A proline near the N terminus of the ribosomal protein S18 acetylase RimI-like enzyme from Pseudomonadota marks the site in question. Its ring belongs to a strand that, together with a neighboring strand and a helix, forms a hydrophobic patch with charged residues around the edge.

The target sequence: MDILPASFAHASQIAQLHWASWAATYGDVLTPDYLAHTAPAERQRIWAERLAAPAADQVVLVAEHAGEVAGFSCLYLARHEEWGSYLDNLHVAARWQGQAIGQRLLRAAAQVCEVRYPGLGLYLLVNQTNERAQRFYQANGAHNAQDSVWHAPDGSTVPTFIFRWPRASTLTRS

The starting design, a minibinder of 66 residues: DPVVLLYLNEEQAREYLERNAGRSRRRKRRMYRSIRRYLRRFAGELSPEFIELVYAEARRLGFAKQ

All structures and binding effects here are computed rather than measured, so they may be mistaken.

In the starting model, the binder's first helix lies across the patch, with Val3, Leu6 and Tyr7 gathered around target Pro5. Its third helix brings Arg37, Tyr38, Arg41 and Phe42 up to the same target strand. Each candidate is made from, and compared with, the best design so far, called the parent.

## Candidate 1: Asp1Ala

Asp1Ala, at the binder's N terminus, is predicted to be strongly damaging. In the parent, Asp1 forms a salt bridge with target Arg104, rests against target Ile3 and makes a backbone hydrogen bond to target Gln111. With alanine, the binder cannot be placed reliably on the target. A methyl group offers neither the charge nor much surface, which plausibly leaves this end of the chain unanchored.

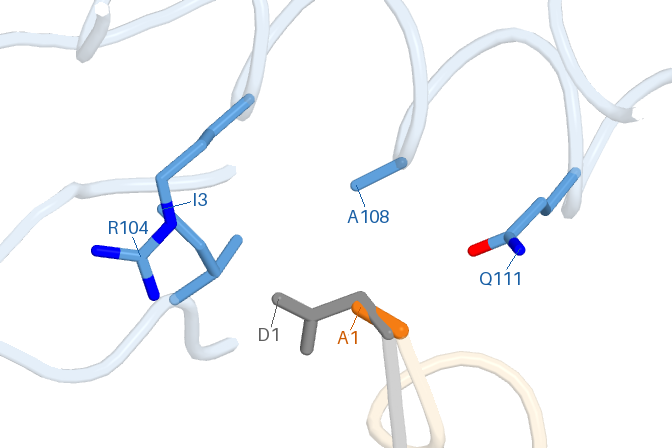
Asp1Ala, with the old side chain in gray, the new one in orange, and target Ile3, Arg104, Ala108 and Gln111 in blue. In every panel, a dashed line is a polar contact in that particular model; a bond that most other predictions lack is treated as absent in the text.

## Candidate 2: Leu6His, Tyr7Glu, Tyr38Thr, Phe42Ser

Combining Leu6His and Tyr7Glu in the first helix with Tyr38Thr and Phe42Ser in the third is predicted to be very harmful. The original side chains cover target Leu4 and Pro5, and binder Tyr7 also reaches target Val59, Leu61 and Val112. No convincing complex emerges with the replacements. Polar groups probably make a poor cover for this greasy surface, although the blame cannot be assigned to any one of them.

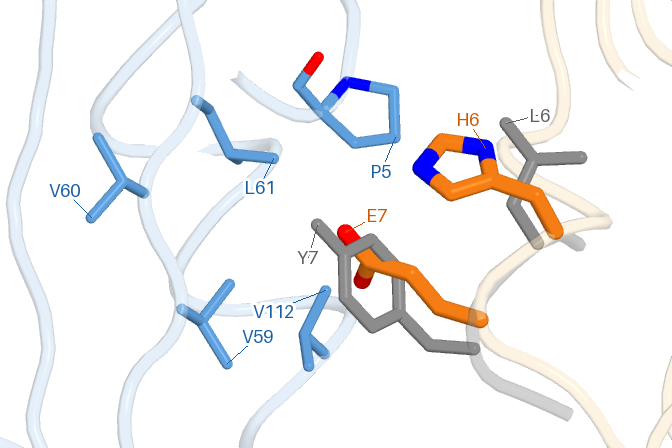
Tyr7Glu and Leu6His, laid onto the parent's pose, near target Pro5, Val59, Leu61 and Val112.

## Candidate 3: Asp1Leu

Back at the N terminus, Asp1Leu is predicted to be harmful, though less so than alanine. Leucine keeps the backbone hydrogen bond to target Gln111 and settles against that residue and target Ala108. It gives up the contact with target Ile3 and the salt bridge to Arg104. Taken with the alanine result, this suggests that hydrophobic bulk only partly compensates for the missing charge. Asp1 stays.

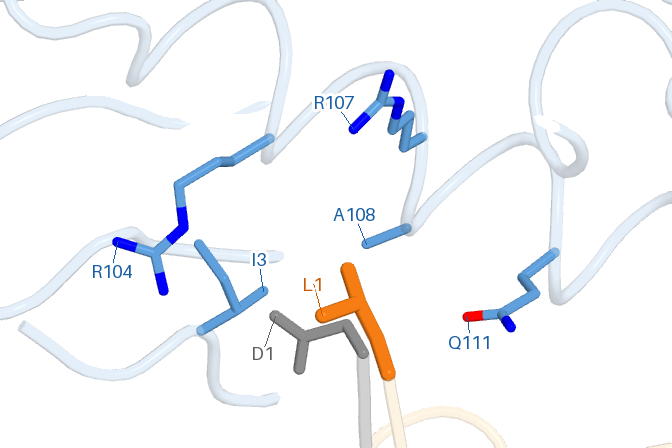
Asp1Leu among target Ile3, Arg104, Arg107, Ala108 and Gln111.

## Candidate 4: Leu6Phe, Leu8Val, Arg27Glu, Phe42Lys

The set Leu6Phe, Leu8Val, Arg27Glu and Phe42Lys is predicted to be severely damaging. In the parent, Leu6 touches target Pro5, the loop residue Leu8 meets target Val115, and Phe42 covers target Leu4 and Pro5. Binder Arg27 only grazes target Ser174. The candidate has no dependable binding geometry. Putting a charged lysine in place of Phe42 is a reasonable suspect, but the other substitutions may contribute.

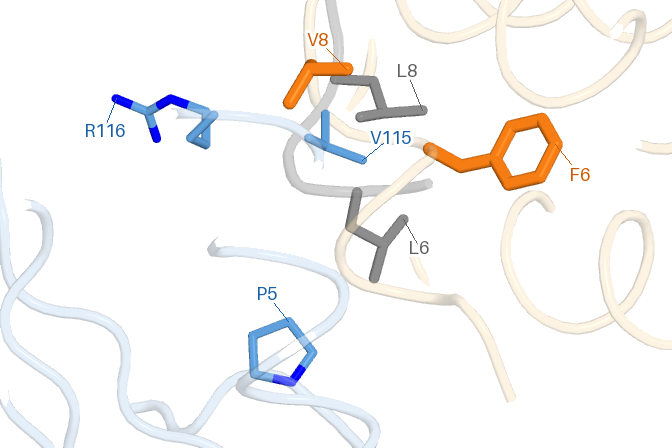
Leu8Val and Leu6Phe, superimposed on the parent's pose, with target Pro5, Val115 and Arg116.

## Candidate 5: Phe42Arg

On its own, Phe42Arg in the third helix is predicted to be highly damaging. The phenyl ring lies against target Leu4 and Pro5, and with arginine the model no longer settles on a bound arrangement. Neither target side chain can pair with a positive charge, so the likely lesson is that this position needs a nonpolar face.

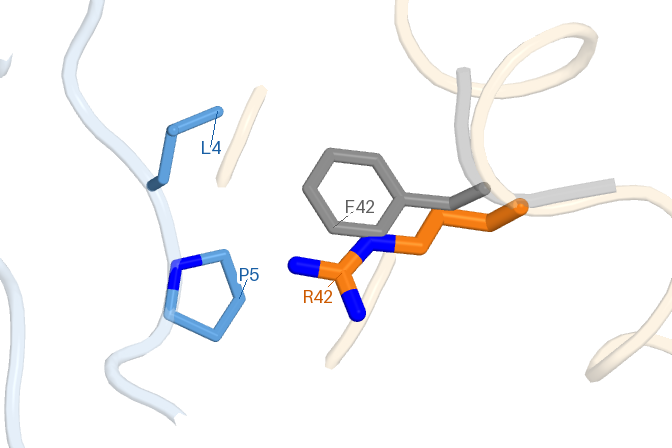
Phe42Arg beside target Leu4 and Pro5.

## Candidate 6: Arg37Met

Arg37Met, also in the third helix, is predicted to be tolerated, with essentially no change. The salt bridge to target Asp2 becomes a simple packing contact with that residue, and binder Gln12 gains a hydrogen bond to the backbone of target Val115. This salt bridge appears replaceable, perhaps because the new contacts offset its loss. With no clear gain, the parent keeps Arg37.

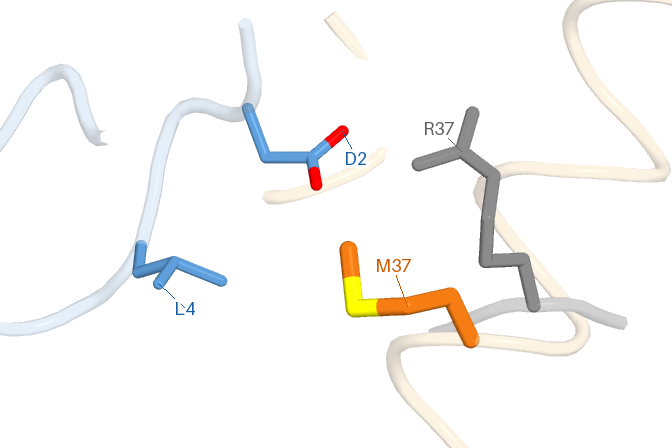
Arg37Met next to target Asp2 and Leu4.

## Candidate 7: Val4Ala, Tyr7Leu, Phe42Arg, Leu46Lys

Together, Val4Ala, Tyr7Leu, Phe42Arg and Leu46Lys are predicted to be very harmful. Binder Ala4 still touches target Gln111 but loses Val112. Binder Leu7 keeps target Pro5 while losing Val59, Leu61 and Val112. Arg42 trades the phenyl ring's packing for a hydrogen bond to the backbone of target Pro5, and loop position 46 has no lasting target contact before or after.

Elsewhere, binder Val3 gains target Leu61 and binder Tyr16 gains target Val115, while Asp1 loses its backbone hydrogen bond. Thinner coverage of the hydrophobic patch is a plausible cause, and Phe42Arg is already predicted to be damaging alone.

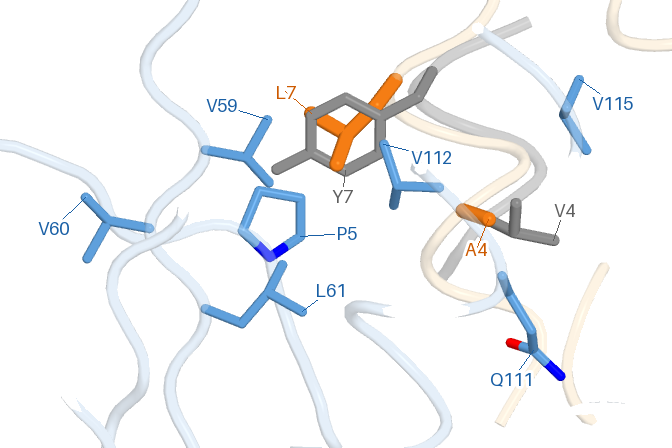
Tyr7Leu and Val4Ala facing target Pro5, Val59, Leu61, Gln111, Val112 and Val115.

## Candidate 8: Tyr38Leu

Tyr38Leu, in the third helix, is predicted to be advantageous. The tyrosine hydrogen bonds to the backbone of target Ile3 and leans on target Leu4, whereas leucine only brushes those residues. Binder Arg41 also loses its contact with target Leu4. These losses do not explain the gain. Leucine's greater preference for helices might help, but that is conjecture. This candidate becomes the parent.

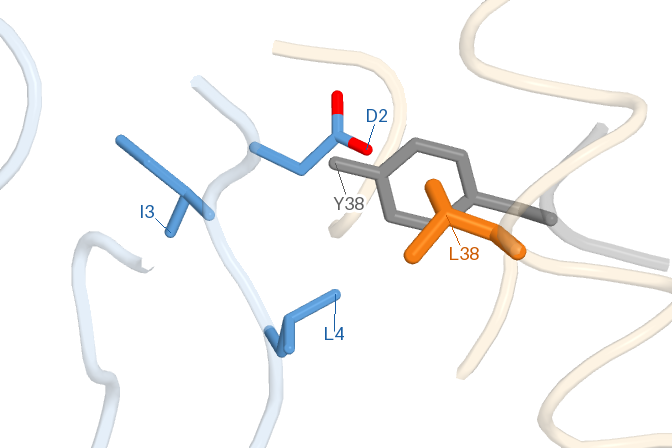
Tyr38Leu alongside target Asp2, Ile3 and Leu4.

## Candidate 9: Val3Leu

In the first helix, Val3Leu is predicted to be strongly damaging. Binder Val3 nestles against target Ile3, Leu4 and Pro5, and the leucine version yields no trustworthy placement. Both side chains are hydrophobic, so the trouble probably lies in shape. Leucine is longer and branches farther from the backbone, which could hold the helix away from the strand.

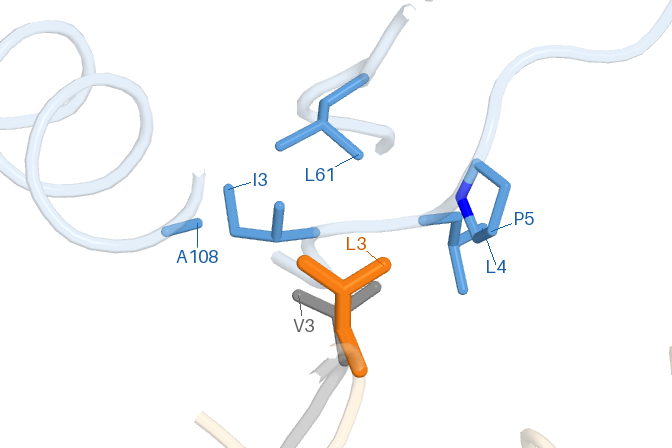
Val3Leu with target Ile3, Leu4, Pro5, Leu61 and Ala108.

## Candidate 10: Tyr7Phe

Tyr7Phe is predicted to be harmless, leaving the design about level with its parent. Phenylalanine meets the same target residues as tyrosine: Pro5, Val59, Leu61 and Val112. Because only the hydroxyl is removed, the aromatic ring seems to do the work at this position. The substitution is not carried forward.

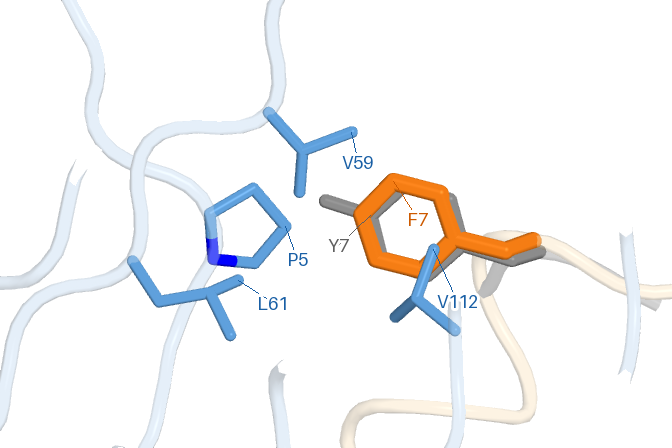
Tyr7Phe against target Pro5, Val59, Leu61 and Val112.

## Candidate 11: Asp1Thr, Tyr7Ile, Arg23Asn, Phe42Val

Making Asp1Thr, Tyr7Ile, Arg23Asn and Phe42Val at once is predicted to be severely harmful. The substitutions remove the charge that pairs with target Arg104, the aromatic rings beside target Pro5, and a loop arginine that hydrogen bonds to target Ser174. Where the resulting binder would sit is unclear. Isoleucine and valine may be too short to stand in for the rings, though neither is tested alone.

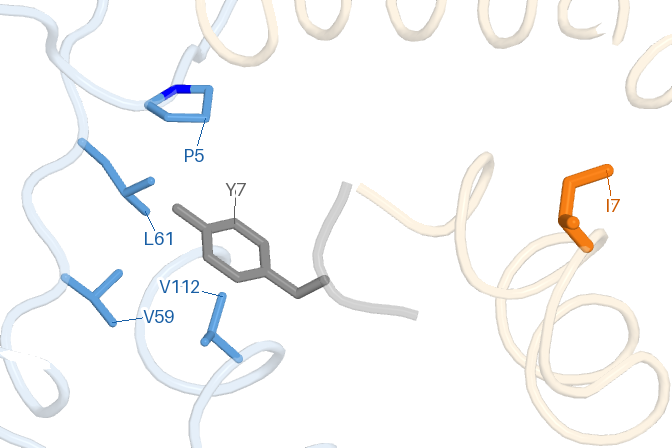
Tyr7Ile, overlaid on the parent's pose, with target Pro5, Val59, Leu61 and Val112.

## Candidate 12: Val3Gly

Val3Gly is predicted to be highly damaging. Glycine removes the side chain that contacts target Ile3, Leu4 and Pro5, and no well-defined complex remains. It probably leaves a gap at the interface, and its flexibility may also loosen the start of the binder's first helix.

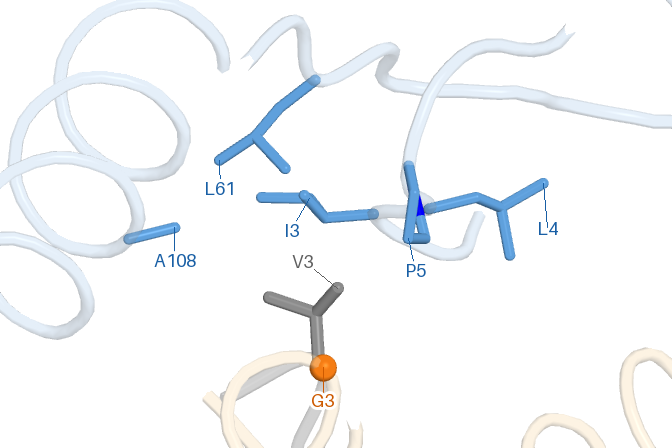
Val3Gly, placed in the parent's pose, near target Ile3, Leu4, Pro5, Leu61 and Ala108.

## Candidate 13: Val3Ser

At the same position, Val3Ser is predicted to be very harmful. A small polar side chain replaces the valine facing target Ile3, Leu4 and Pro5, and the binder's placement is again uncertain. With leucine, glycine and serine all faring badly, this spot appears to need both nonpolar character and something close to valine's size and shape.

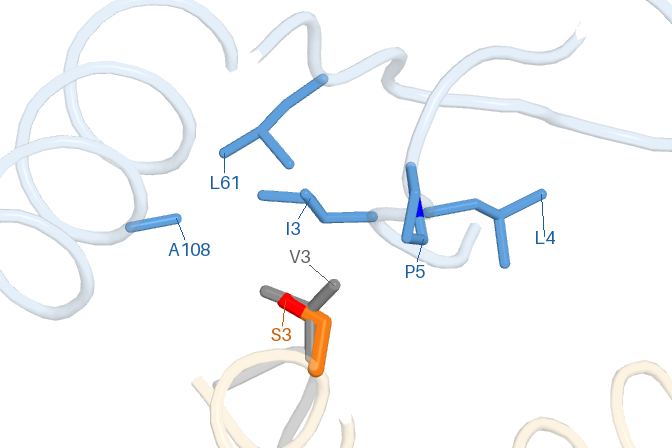
Val3Ser, mapped onto the parent's pose, beside target Ile3, Leu4, Pro5, Leu61 and Ala108.

## Candidate 14: Ala21Arg, Arg27Glu, Ser34Ala, Ala58Leu

The combination of Ala21Arg in the second helix, Arg27Glu and Ser34Ala in the third, and Ala58Leu in the fourth is predicted to be helpful. Binder Ser34 makes only glancing contact with target Asp2, and none of the new residues engages the target consistently. Binder Asp1 even loses its backbone hydrogen bond to target Gln111.

The contacts therefore offer no explanation. The benefit might come from within the binder's own fold, and no single substitution can take the credit. All four pass into the new parent.

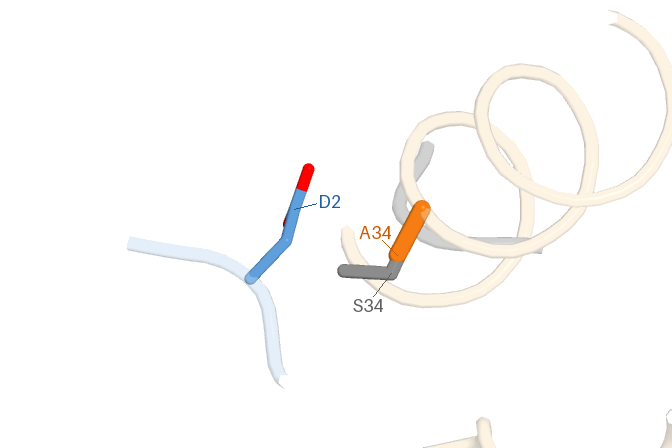
Ser34Ala near target Asp2.

## Candidate 15: Pro48Lys

Pro48Lys, in the fourth helix, is predicted to be tolerated but brings no real change. Neither proline nor lysine makes sustained contact with the target, which fits the neutral result. The parent retains Pro48.

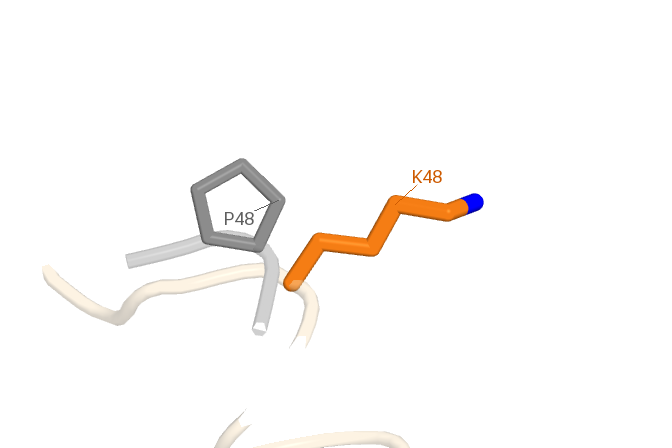
Pro48Lys, with no target residue close enough to be drawn.

## Candidate 16: Leu8Ala

In the loop after the first helix, Leu8Ala is predicted to be advantageous. Leucine sits against target Val115, which alanine hardly reaches. However, binder Val4 now contacts Val115, binder Val3 extends to target Leu61, and Asp1 recovers its backbone hydrogen bond to target Gln111. Trimming the loop side chain may let the first helix seat more closely. Ala8 is carried forward in the new parent.

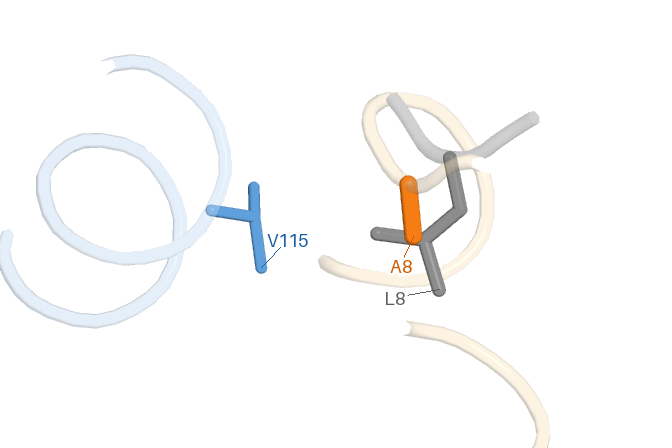
Leu8Ala next to target Val115.

## Candidate 17: Val3Leu, Gln12Asp, Leu38Arg, Arg41Lys

The group Val3Leu, Gln12Asp, Leu38Arg and Arg41Lys is predicted to be strongly damaging. In the parent, Val3 fits among target Ile3, Leu4, Pro5 and Leu61, while Gln12 touches target Val115 and hydrogen bonds to its backbone. Binder Leu38 now rests on target Leu4, and Arg41 pairs with target Glu64. The candidate gives no credible bound structure. Val3Leu could be enough to explain this, given its effect alone in an earlier parent, so little can be concluded about the other three.

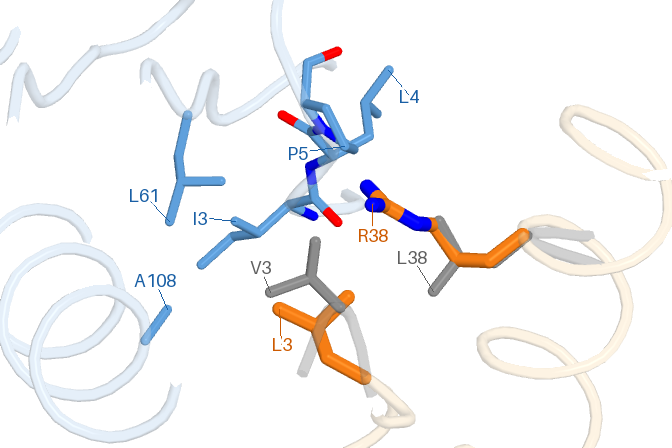
Val3Leu and Leu38Arg, laid onto the parent's pose, with target Ile3, Leu4, Pro5, Leu61 and Ala108.

## What this target wants

The best design overall is candidate 16, which carries Leu8Ala, Ala21Arg, Arg27Glu, Ser34Ala, Tyr38Leu and Ala58Leu. It is predicted to be a far better binder than the starting design, and its interface is modelled with confidence.

Its sequence: DPVVLLYANEEQAREYLERNRGRSRREKRRMYRAIRRLLRRFAGELSPEFIELVYAELRRLGFAKQ

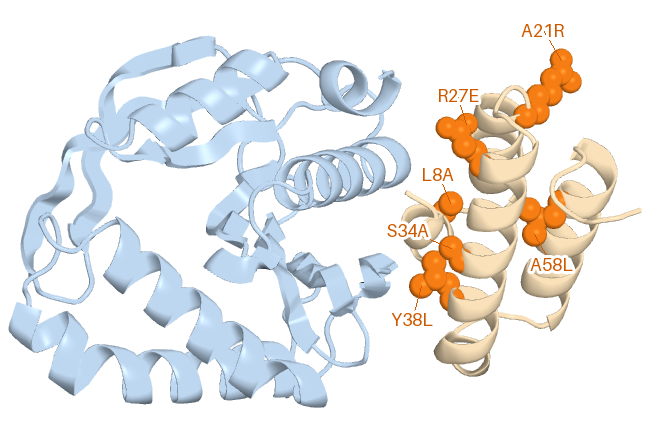
The final complex, with the target in pale blue, the binder in pale orange and the side chains that differ from the start as orange spheres.

The predictions favor a closely fitted hydrophobic cover around target Pro5. Binder position 3 does best with valine, set against the target's first strand and Leu61. Position 7 suits an aromatic ring, tyrosine or phenylalanine, that spans target Pro5, Val59, Leu61 and Val112. Position 42 favors phenylalanine over target Leu4 and Pro5. At the edge, aspartate at position 1 is preferred to alanine or leucine, probably for its salt bridge to target Arg104.

Binder Val4, Leu6, Gln12 and Arg41 add supporting contacts, though none is tested alone, and the salt bridge from Arg37 appears optional. Bigger is not always better: the predictions prefer alanine to leucine at position 8 and leucine to tyrosine at position 38, and they reward one group of substitutions largely away from the interface. They argue against lengthening or shrinking Val3, removing the charge of Asp1, and bringing charged or polar side chains onto the hydrophobic patch, most clearly at positions 3 and 42.